# Computed mutants of a minibinder against a hydrogenase maturation protease

The target is the hydrogenase maturation protease from an Acidimicrobiia bacterium.

Target sequence: MGETAVVCVGNPARSDDGVGSLIAEELSRSPVPVPVHRCNGEPGELLDLWRHLDRVILVDAVVTGRSEPGTVHVLHAGSEPLPVVSHASSHGIGVPESIELARSLQQLPGDVRLVGIEAGSLEAGTELTPAVRAAIPDAVAQILAEIEDA

The starting binder is a 72-residue minibinder.

Starting binder sequence: SDYIERAISGFKDFDDDYAYELLKIVEEYANDEVYENFKKLFDKFMEAEDEKEKERYFKILVYLAYYIFERR

Here is the predicted structure of the unmutated complex.
């Protein structure tokens, strides 16, 4: 397996949008065989973090409107755009849009995976909703599975 | 960066004429492969009938064009 990293995306000041930060913290408590980075979602920073990777595993809150808060989604960005509806971030575009931007610039890793946690609240605040907080163990397990997947 | 993000967040309506201006910028400054990729996204923007989908493509086009322009 080539070079792989996990990038946890989010804004800890926006309720469930902070879930990526807490997942990064949880991952730091055990041996993880790849680097784990934190990012606020700014597209230039994302491109910088992932441009030299073979696989990137992105961790982010998502809003589909079709799943209960705390649902853990696993999506692979192949040749087609990700089938998720992102929310507007403080940077104007979300992770799915940043993926398309990177694909257009030929700066996207060959293997891009999104572990998305369905958000319940994106209001100002530092607390996760109970459903999203309860999803953290499952999200961590899924991230570890994606690291090891062939 | 911040300026691009502020410009994107200020749009309430997407504008076909503005998208054509972005296409001209990318054609001038990007290599052939990046231009072809931009053109595919541009075509999806022009063809999109769903307003949220059209806005999504528009935001990507704006960010991509300004990213290319800043690095010319």
């Amino acid at each position: 397996m080539g070079e792989t990293a996990v990038v946890c995306v989010g804004n800890p000041a926006r309720s469930d949008d902070g879930v990526g930060s807490l997942i990064a913290e949880e991952l730091s408590r055990s041996p993880v065989p790849v680097p784990v980075h934190r990012c606020n979602g700014e597209p230039g920073e994302l491109l910088d973090l992932w441009r030299h990777l073979d696989r990137v595993i992105l961790v982010d809150a998502v809003v589909t409107g079709r799943s209960e808060p705390g649902t853990v989604h696993v999506l692979h960005a192949g040749s087609e755009p990700l089938p998720v509806v992102s929310h507007a971030s403080s940077h104007g575009i979300g992770v799915p849009e940043s993926i398309e931007l990177a694909r257009s610039l030929q700066q996207l890793p060959g293997d891009v995976r999104l572990v998305g946690i369905e958000a319940g609240s994106l209001e100002a605040g530092t607390e996760l909703t109970p459903a999203v907080r309860a999803a953290i163990p499952d999200a961590v397990a899924q991230i570890l599975a994606e690291i090891e997947d062939a | 960066s911040d300026y691009i993000e502020r410009a994107i967040s200020g749009f309430k309506d997407f504008d076909d004429d503005y998208a054509y201006e972005l296409l001209k910028i990318v054609e001038e400054y990007a290599n052939d492969e990046v231009y072809e990729n931009f053109k595919k996204l541009f075509d999806k923007f022009m063809e999109a009938e769903d307003e949220k989908e059209k806005e999504r493509y528009f935001k990507i086009l704006v960010y991509l064009a300004y990213y290319i322009f800043e690095r010319r």

All structures here are computed models, and whether a mutation helps or harms binding is likewise a computational prediction that no measurement has confirmed.

## Helix 4 opposite V84 and E97

The first mutant carries R56F, and its baseline is the starting binder. R56 sits on the binder's helix 4, where its side chain hydrogen-bonds to the backbone of the target's V84 and forms a salt bridge with the target's E97. The mutation trades a long, charged side chain for an aromatic one with no charge. Swap in R56F and the binder ends up, by prediction, a stronger binder. In the model, F56 lies against V84, P96, E97 and E100 of the target. Nearby, the binder's K59 gains a hydrogen bond to the backbone of G92, and I60 reaches L101. A likely reason is that the nonpolar ring buries well against V84 and P96, which outweighs the lost salt bridge. R56F is carried forward into the baseline.

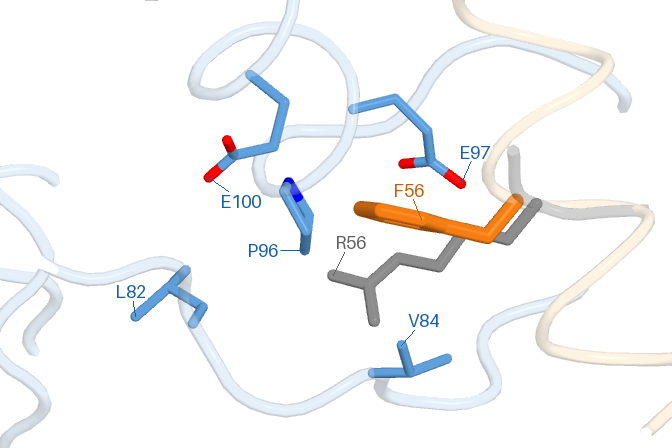
Close-up of R56F, with the old side chain in gray, the new one in orange and the target's residues, including V84, P96, E97 and E100, in blue. Here and below, any dashes link polar atoms that lie close in one sampled model; only those that persist from model to model count as bonds in the text.

## Helix 3 beside L105 and Q106

The next mutant combines E33N and V34T, neighbours on the binder's helix 3. In the baseline, E33 hydrogen-bonds to the target's Q106, while V34 only grazes S104 and L105. Asparagine is shorter than glutamate and uncharged; threonine is close to valine in size but brings a hydroxyl group. E33N and V34T, against the target: strongly unfavorable, as predicted. The model settles on no trustworthy placement for this mutant, so there are no new contacts to read. The shorter N33 may fail to keep the bond to Q106, and T34 may suit the nonpolar L105 less well, but the pair cannot be separated. The baseline keeps E33 and V34.

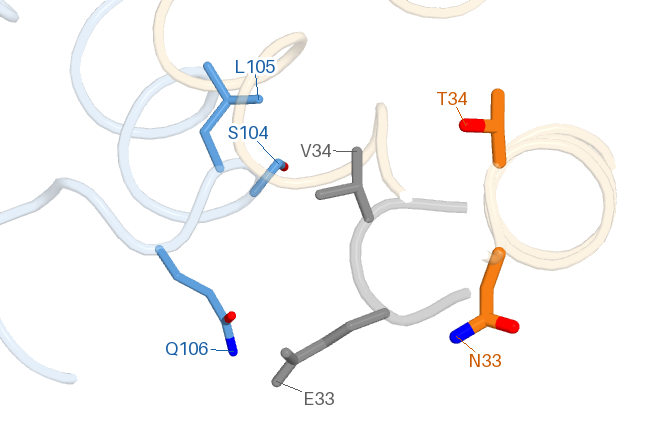
Close-up of E33N and V34T, the mutant laid onto the earlier design's pose, with the target's S104, L105 and Q106.

## Helix 4 from position 52 to position 64

F56S returns to position 56, where the baseline phenylalanine covers V84, P96, E97 and E100 of the target. Serine is small and polar. It is the F56S variant whose binding to the target is assessed here, and that binding is predicted to be far weaker than that of the baseline. S56 makes a hydrogen bond to E97 but no longer covers V84 or P96, and the binder's K59 loses its contacts with G92. The inference is that one hydrogen bond does not repay the loss of so much nonpolar surface. F56 stays.

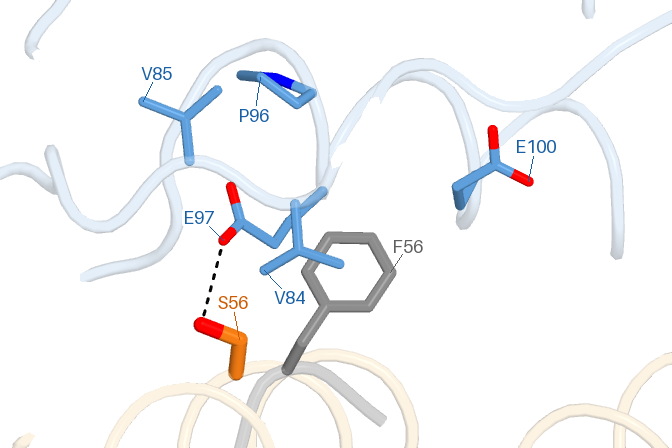
Close-up of F56S, with the target's V84, V85, P96, E97 and E100.

L64V shortens a side chain further along helix 4. The baseline's L64 rests on the target's S104 and L105, and valine keeps the nonpolar character with less reach. Swap in L64V and the binder ends up binding about as well as the baseline, according to the prediction. V64 now meets L101 instead, and elsewhere the binder's K44 forms a salt bridge with E80 and Y67 a hydrogen bond to Q107. One nonpolar contact seems to stand in for another, which would fit the level result. The baseline is unchanged and retains L64.

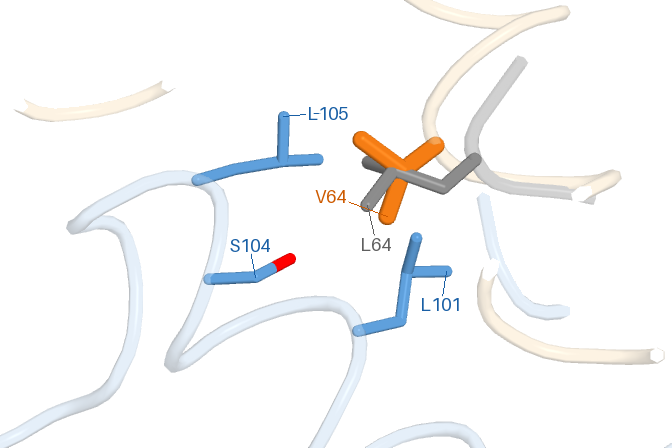
Close-up of L64V, with the target's L101, S104 and L105.

The following mutant joins K52N to F56T, one turn apart on helix 4. K52 lies against the target's S86, and F56 makes the broad contact already described. Both replacements are shorter, and threonine swaps an aromatic ring for a small, partly polar side chain. K52N and F56T, against the target: strongly unfavorable in the prediction. No reliable pose emerges, so the new contacts are unknown. The loss of the ring is a plausible cause, since F56S alone also fares badly, but the share due to K52N remains open. The baseline keeps K52 and F56.

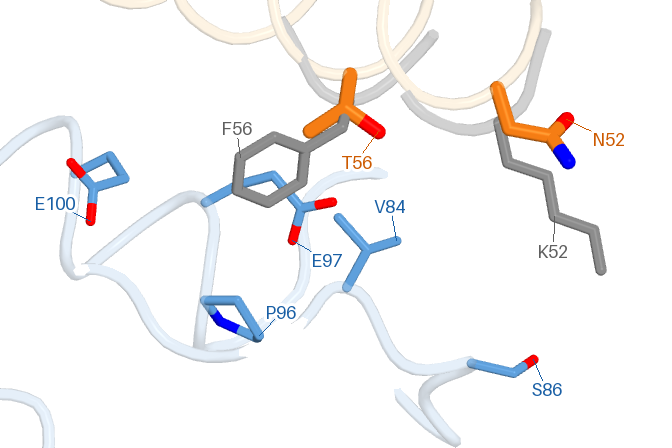
Close-up of K52N and F56T, with the target's V84, S86, P96, E97 and E100.

## Helix 2, and the contacts around L105

L22M lies on the binder's helix 2, away from the interface: L22 has no steady contact with the target. Methionine is similar in size to leucine and also nonpolar, but more flexible. It is the L22M variant whose binding to the target is assessed here, and that binding is predicted to be stronger than that of the baseline. M22 does not touch the target either. The one recorded gain is a hydrogen bond from the binder's Y63 to the backbone of G44, and the contacts do not show how position 22 would bring it about. L22M joins the baseline.

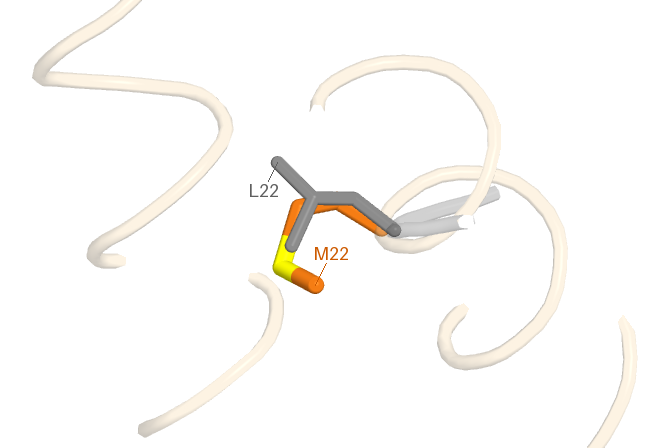
Close-up of L22M, where no target residue is close enough to be drawn.

The next mutant pairs V34I on helix 3 with L64V on helix 4. V34 packs against the target's L105, and L64 against L101, S104 and L105. One mutation lengthens a nonpolar side chain, and the other shortens one. Swap in V34I and L64V and the binder ends up a stronger binder, or so the model predicts. I34 covers L105 and also reaches Q106, while V64 keeps L101 and L105; the binder's Y63 loses its hydrogen bond to E42. The extra reach of isoleucine may help, especially as L64V alone changes little in an earlier baseline, but V34I is not tested by itself. Both mutations enter the baseline.

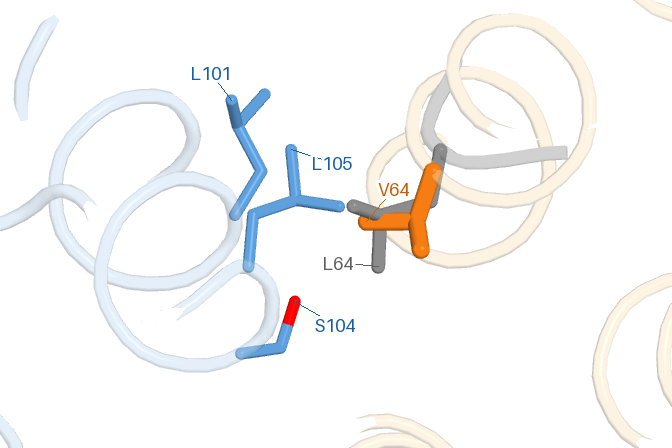
Close-up of L64V, with the target's L101, S104 and L105.

I34Q and N37Y then change two positions on helix 3 together. I34 packs on L105 and Q106 of the target, and the side chain of N37 hydrogen-bonds to the backbone of S104. Glutamine makes position 34 polar, and tyrosine makes position 37 much larger. I34Q and N37Y, against the target: unfavorable, the prediction says. The binder shifts in its pose. Q34 has only slight contact with the target, while Y37 hydrogen-bonds to E100 and R103 but gives up the bond to the S104 backbone. A polar side chain probably suits L105 poorly, though the effect of Y37 cannot be told apart from it. I34 and N37 remain in the baseline.

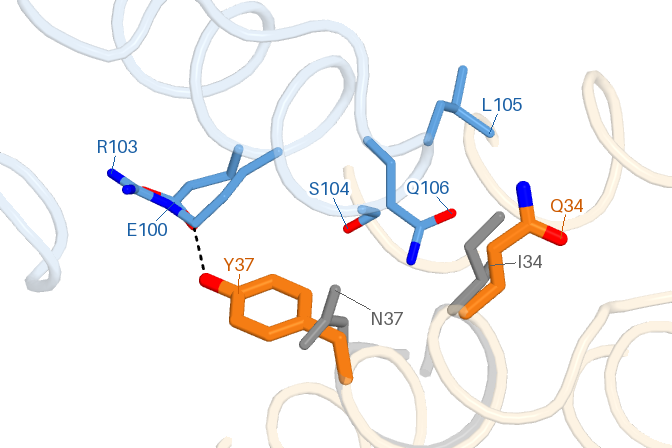
Close-up of I34Q and N37Y, with the target's E100, R103, S104, L105 and Q106.

## Helix 4 between V84 and L101

Y57F removes a single hydroxyl group from helix 4. The baseline's Y57 makes only marginal contact with the target's V84. It is the Y57F variant whose binding to the target is assessed here, and that binding is predicted to be weaker than that of the baseline. F57 has no steady contact with the target. So slight a contact hardly accounts for the result, and the cause is left open. Y57 stays.

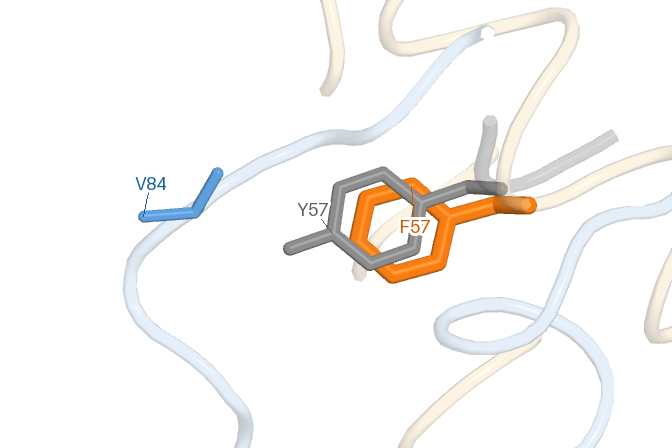
Close-up of Y57F, with the target's V84.

I60N acts one turn beyond F56. I60 packs on the target's E97, E100 and L101, and asparagine replaces its nonpolar side chain with a polar one. Swap in I60N and the binder ends up a far weaker binder, by prediction. N60 still lies against E97 and E100 but loses L101. The binder's V64 also loses L105, and Y67 its hydrogen bond to Q107. The likely reason is that a polar amide cannot replace the nonpolar contact with L101. The baseline keeps I60.

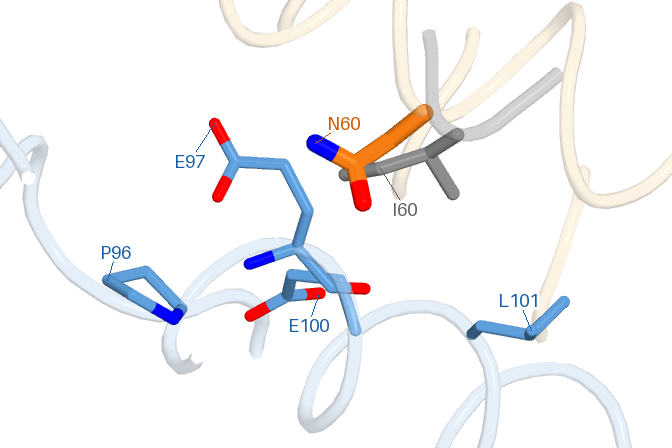
Close-up of I60N, with the target's P96, E97, E100 and L101.

I60E tests the same position, with the same baseline contacts to E97, E100 and L101, but introduces a negative charge. I60E, against the target: strongly unfavorable, again as a prediction. The model gives no dependable pose, so the contacts of E60 cannot be described. An acid placed near the target's E97 and E100 would be expected to meet charge repulsion, as well as forfeiting the nonpolar contact. I60 is retained.

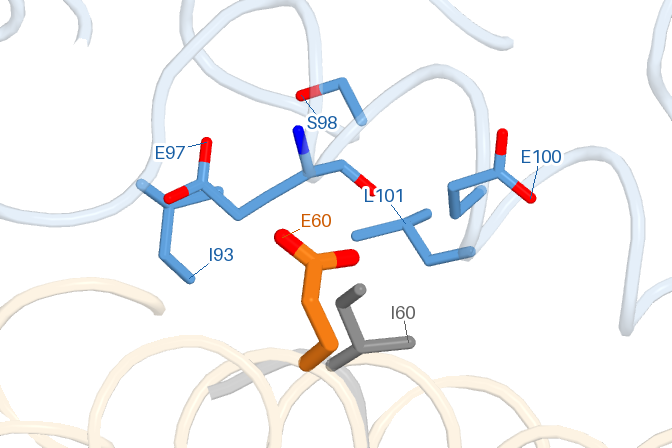
Close-up of I60E, the mutant laid onto the earlier design's pose, with the target's I93, E97, S98, E100 and L101.

## The N-terminus beside E42

D2Q and E5S alter the start of helix 1. Neither D2 nor E5 has a steady contact with the target in the baseline, and both are acidic; the replacements are uncharged and polar. It is the D2Q and E5S variant whose binding to the target is assessed here, and that binding is predicted to be stronger than that of the baseline. S5 hydrogen-bonds to the target's E42, as does the binder's Y63, and the backbone of S1 adds another bond to the same residue. Q2 only brushes E42. Removing negative charge near an acidic residue is a reasonable explanation, though the two mutations are not separated. Both are carried forward.

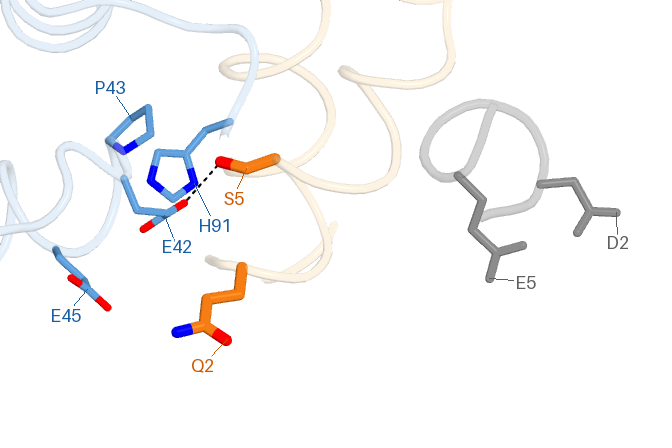
Close-up of D2Q and E5S, the old binder laid onto the new pose, with the target's E42, P43, E45 and H91.

## Helix 4 near R51 and E97

Y67R changes a residue towards the end of helix 4. Y67 packs on the target's L47 and L105 and hydrogen-bonds to Q107. Arginine is long and positively charged. Swap in Y67R and the binder ends up, on the model's prediction, a far weaker binder. R67 keeps L47 but loses L105 and Q107, and it lies close to the target's R51, as does the binder's own R71. Repulsion between like charges, together with the lost contacts, probably explains the drop. Y67 stays in the baseline.

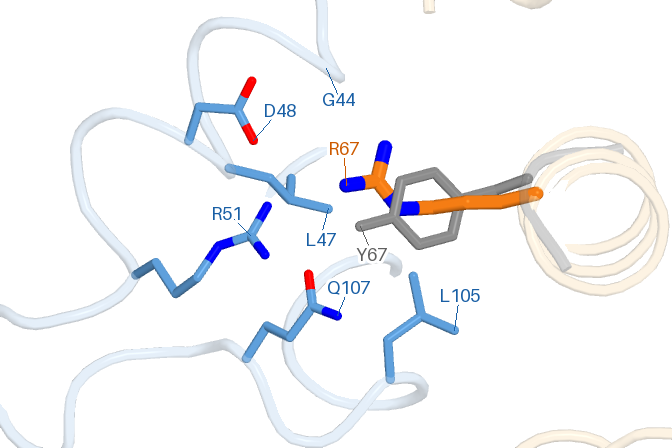
Close-up of Y67R, with the target's G44, L47, D48, R51, L105 and Q107.

I60S comes back to position 60, where isoleucine now packs on E97 and L101. Serine is much smaller and polar. I60S, against the target: strongly unfavorable, in the model's prediction. S60 makes only faint contact with E97 and E100, and the pose shifts, with S1 and S5 of the binder losing their bonds to E42 and I8 its contact with I93. The small side chain presumably leaves the nonpolar contact with L101 unfilled. The baseline still carries I60.

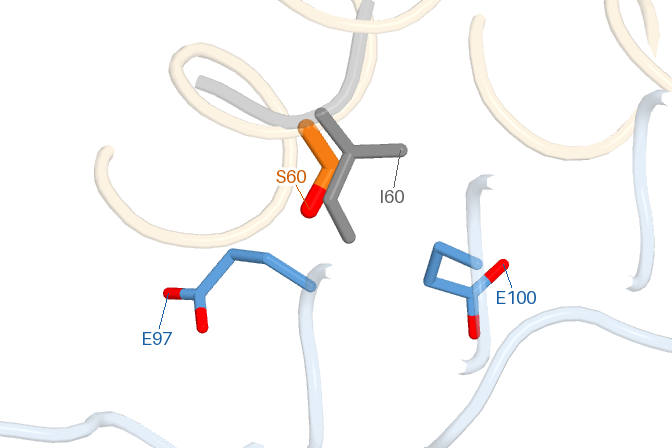
Close-up of I60S, the old binder laid onto the new pose, with the target's E97 and E100.

## Helices 1, 3 and 4 together

S5D and I34V touch two separate parts of the interface. S5 hydrogen-bonds to the target's E42, and I34 packs on L105 and Q106. Aspartate restores an acid at position 5, while valine shortens the side chain at position 34. It is the S5D and I34V variant whose binding to the target is assessed here, and that binding is predicted to be weaker than that of the baseline. D5 has no steady contact, S1 and Y63 of the binder also lose their bonds to E42, and V34 keeps L105 but not Q106. Repulsion between D5 and E42 is a likely contributor, but the shorter V34 may share the blame. S5 and I34 are kept.

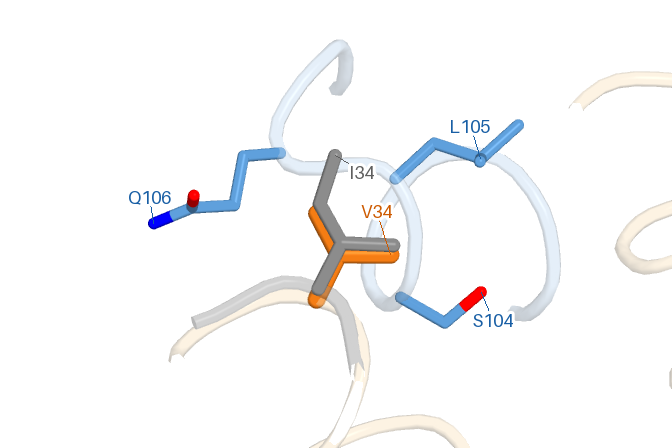
Close-up of I34V, with the target's S104, L105 and Q106.

L41F and F56Y put a larger side chain on helix 3 and a hydroxyl group on the ring at position 56. L41 lies at the margin of the target's E100 and S104, while F56 covers V84, P96, E97 and E100. Swap in L41F and F56Y and the binder ends up a far weaker binder, as the prediction has it. No pose can be relied on, so the new contacts are unknown. The bulk of F41 or the added polarity of Y56 could be at fault, and nothing isolates either. The baseline retains L41 and F56.

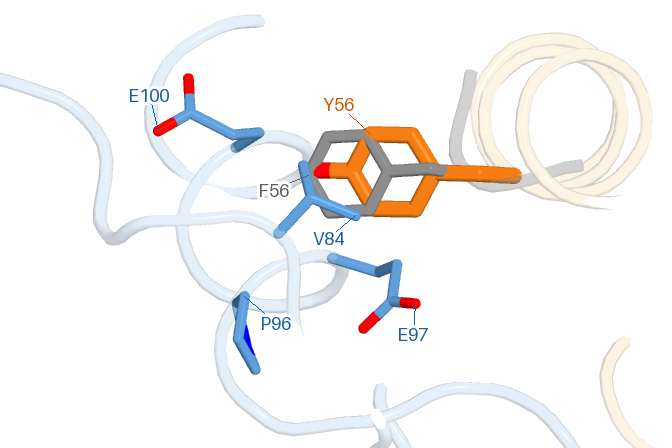
Close-up of F56Y, with the target's V84, P96, E97 and E100.

## The whole complex

The best design overall is the baseline that carries D2Q, E5S, L22M, V34I, R56F and L64V. Its predicted binding is far stronger than that of the starting binder, and its modelled interface is confident.

Final binder sequence: SQYISRAISGFKDFDDDYAYEMLKIVEEYANDEIYENFKKLFDKFMEAEDEKEKEFYFKILVYVAYYIFERR

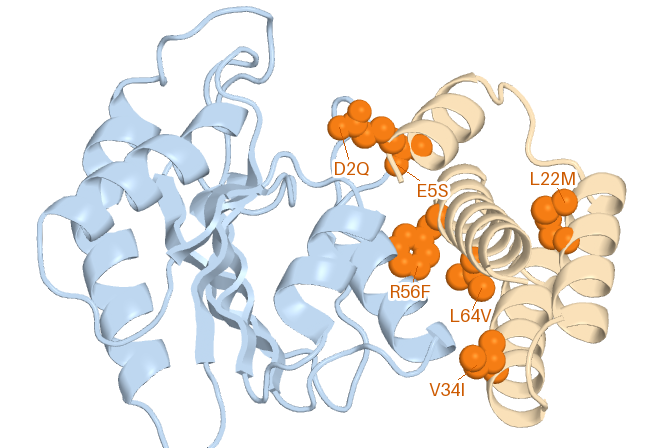
The whole final complex, with the target in pale blue, the binder in pale orange and the side chains that differ from the start as orange spheres.

## What this target wants from a binder

The predictions favor a nonpolar face on helix 4, set against the target's V84, P96, L101 and L105. Position 56 favors phenylalanine: arginine ranks lower despite its salt bridge, serine much lower, and threonine and tyrosine also fail, though each in company with another mutation. Position 60 calls for a nonpolar side chain such as isoleucine, since asparagine, glutamate and serine each cost a great deal on their own. Tyrosine suits position 67, where it meets L47, L105 and Q107, and arginine beside R51 is to be avoided.

On helix 3, position 34 appears to want an aliphatic side chain over L105, with isoleucine perhaps better than valine, although every test there includes a second mutation. At position 64, leucine and valine look nearly interchangeable. E33, bonded to Q106, and N37, bonded to the S104 backbone, are best kept, with the caution that neither is tested alone.

Near the target's E42, the predictions favor small or uncharged polar residues at the binder's N-terminus over acidic ones, again from paired mutations only. More broadly, new negative charge is best kept away from E42, E97 and E100. The effects of L22M and Y57F are reminders that some predicted changes have no explanation in the contacts.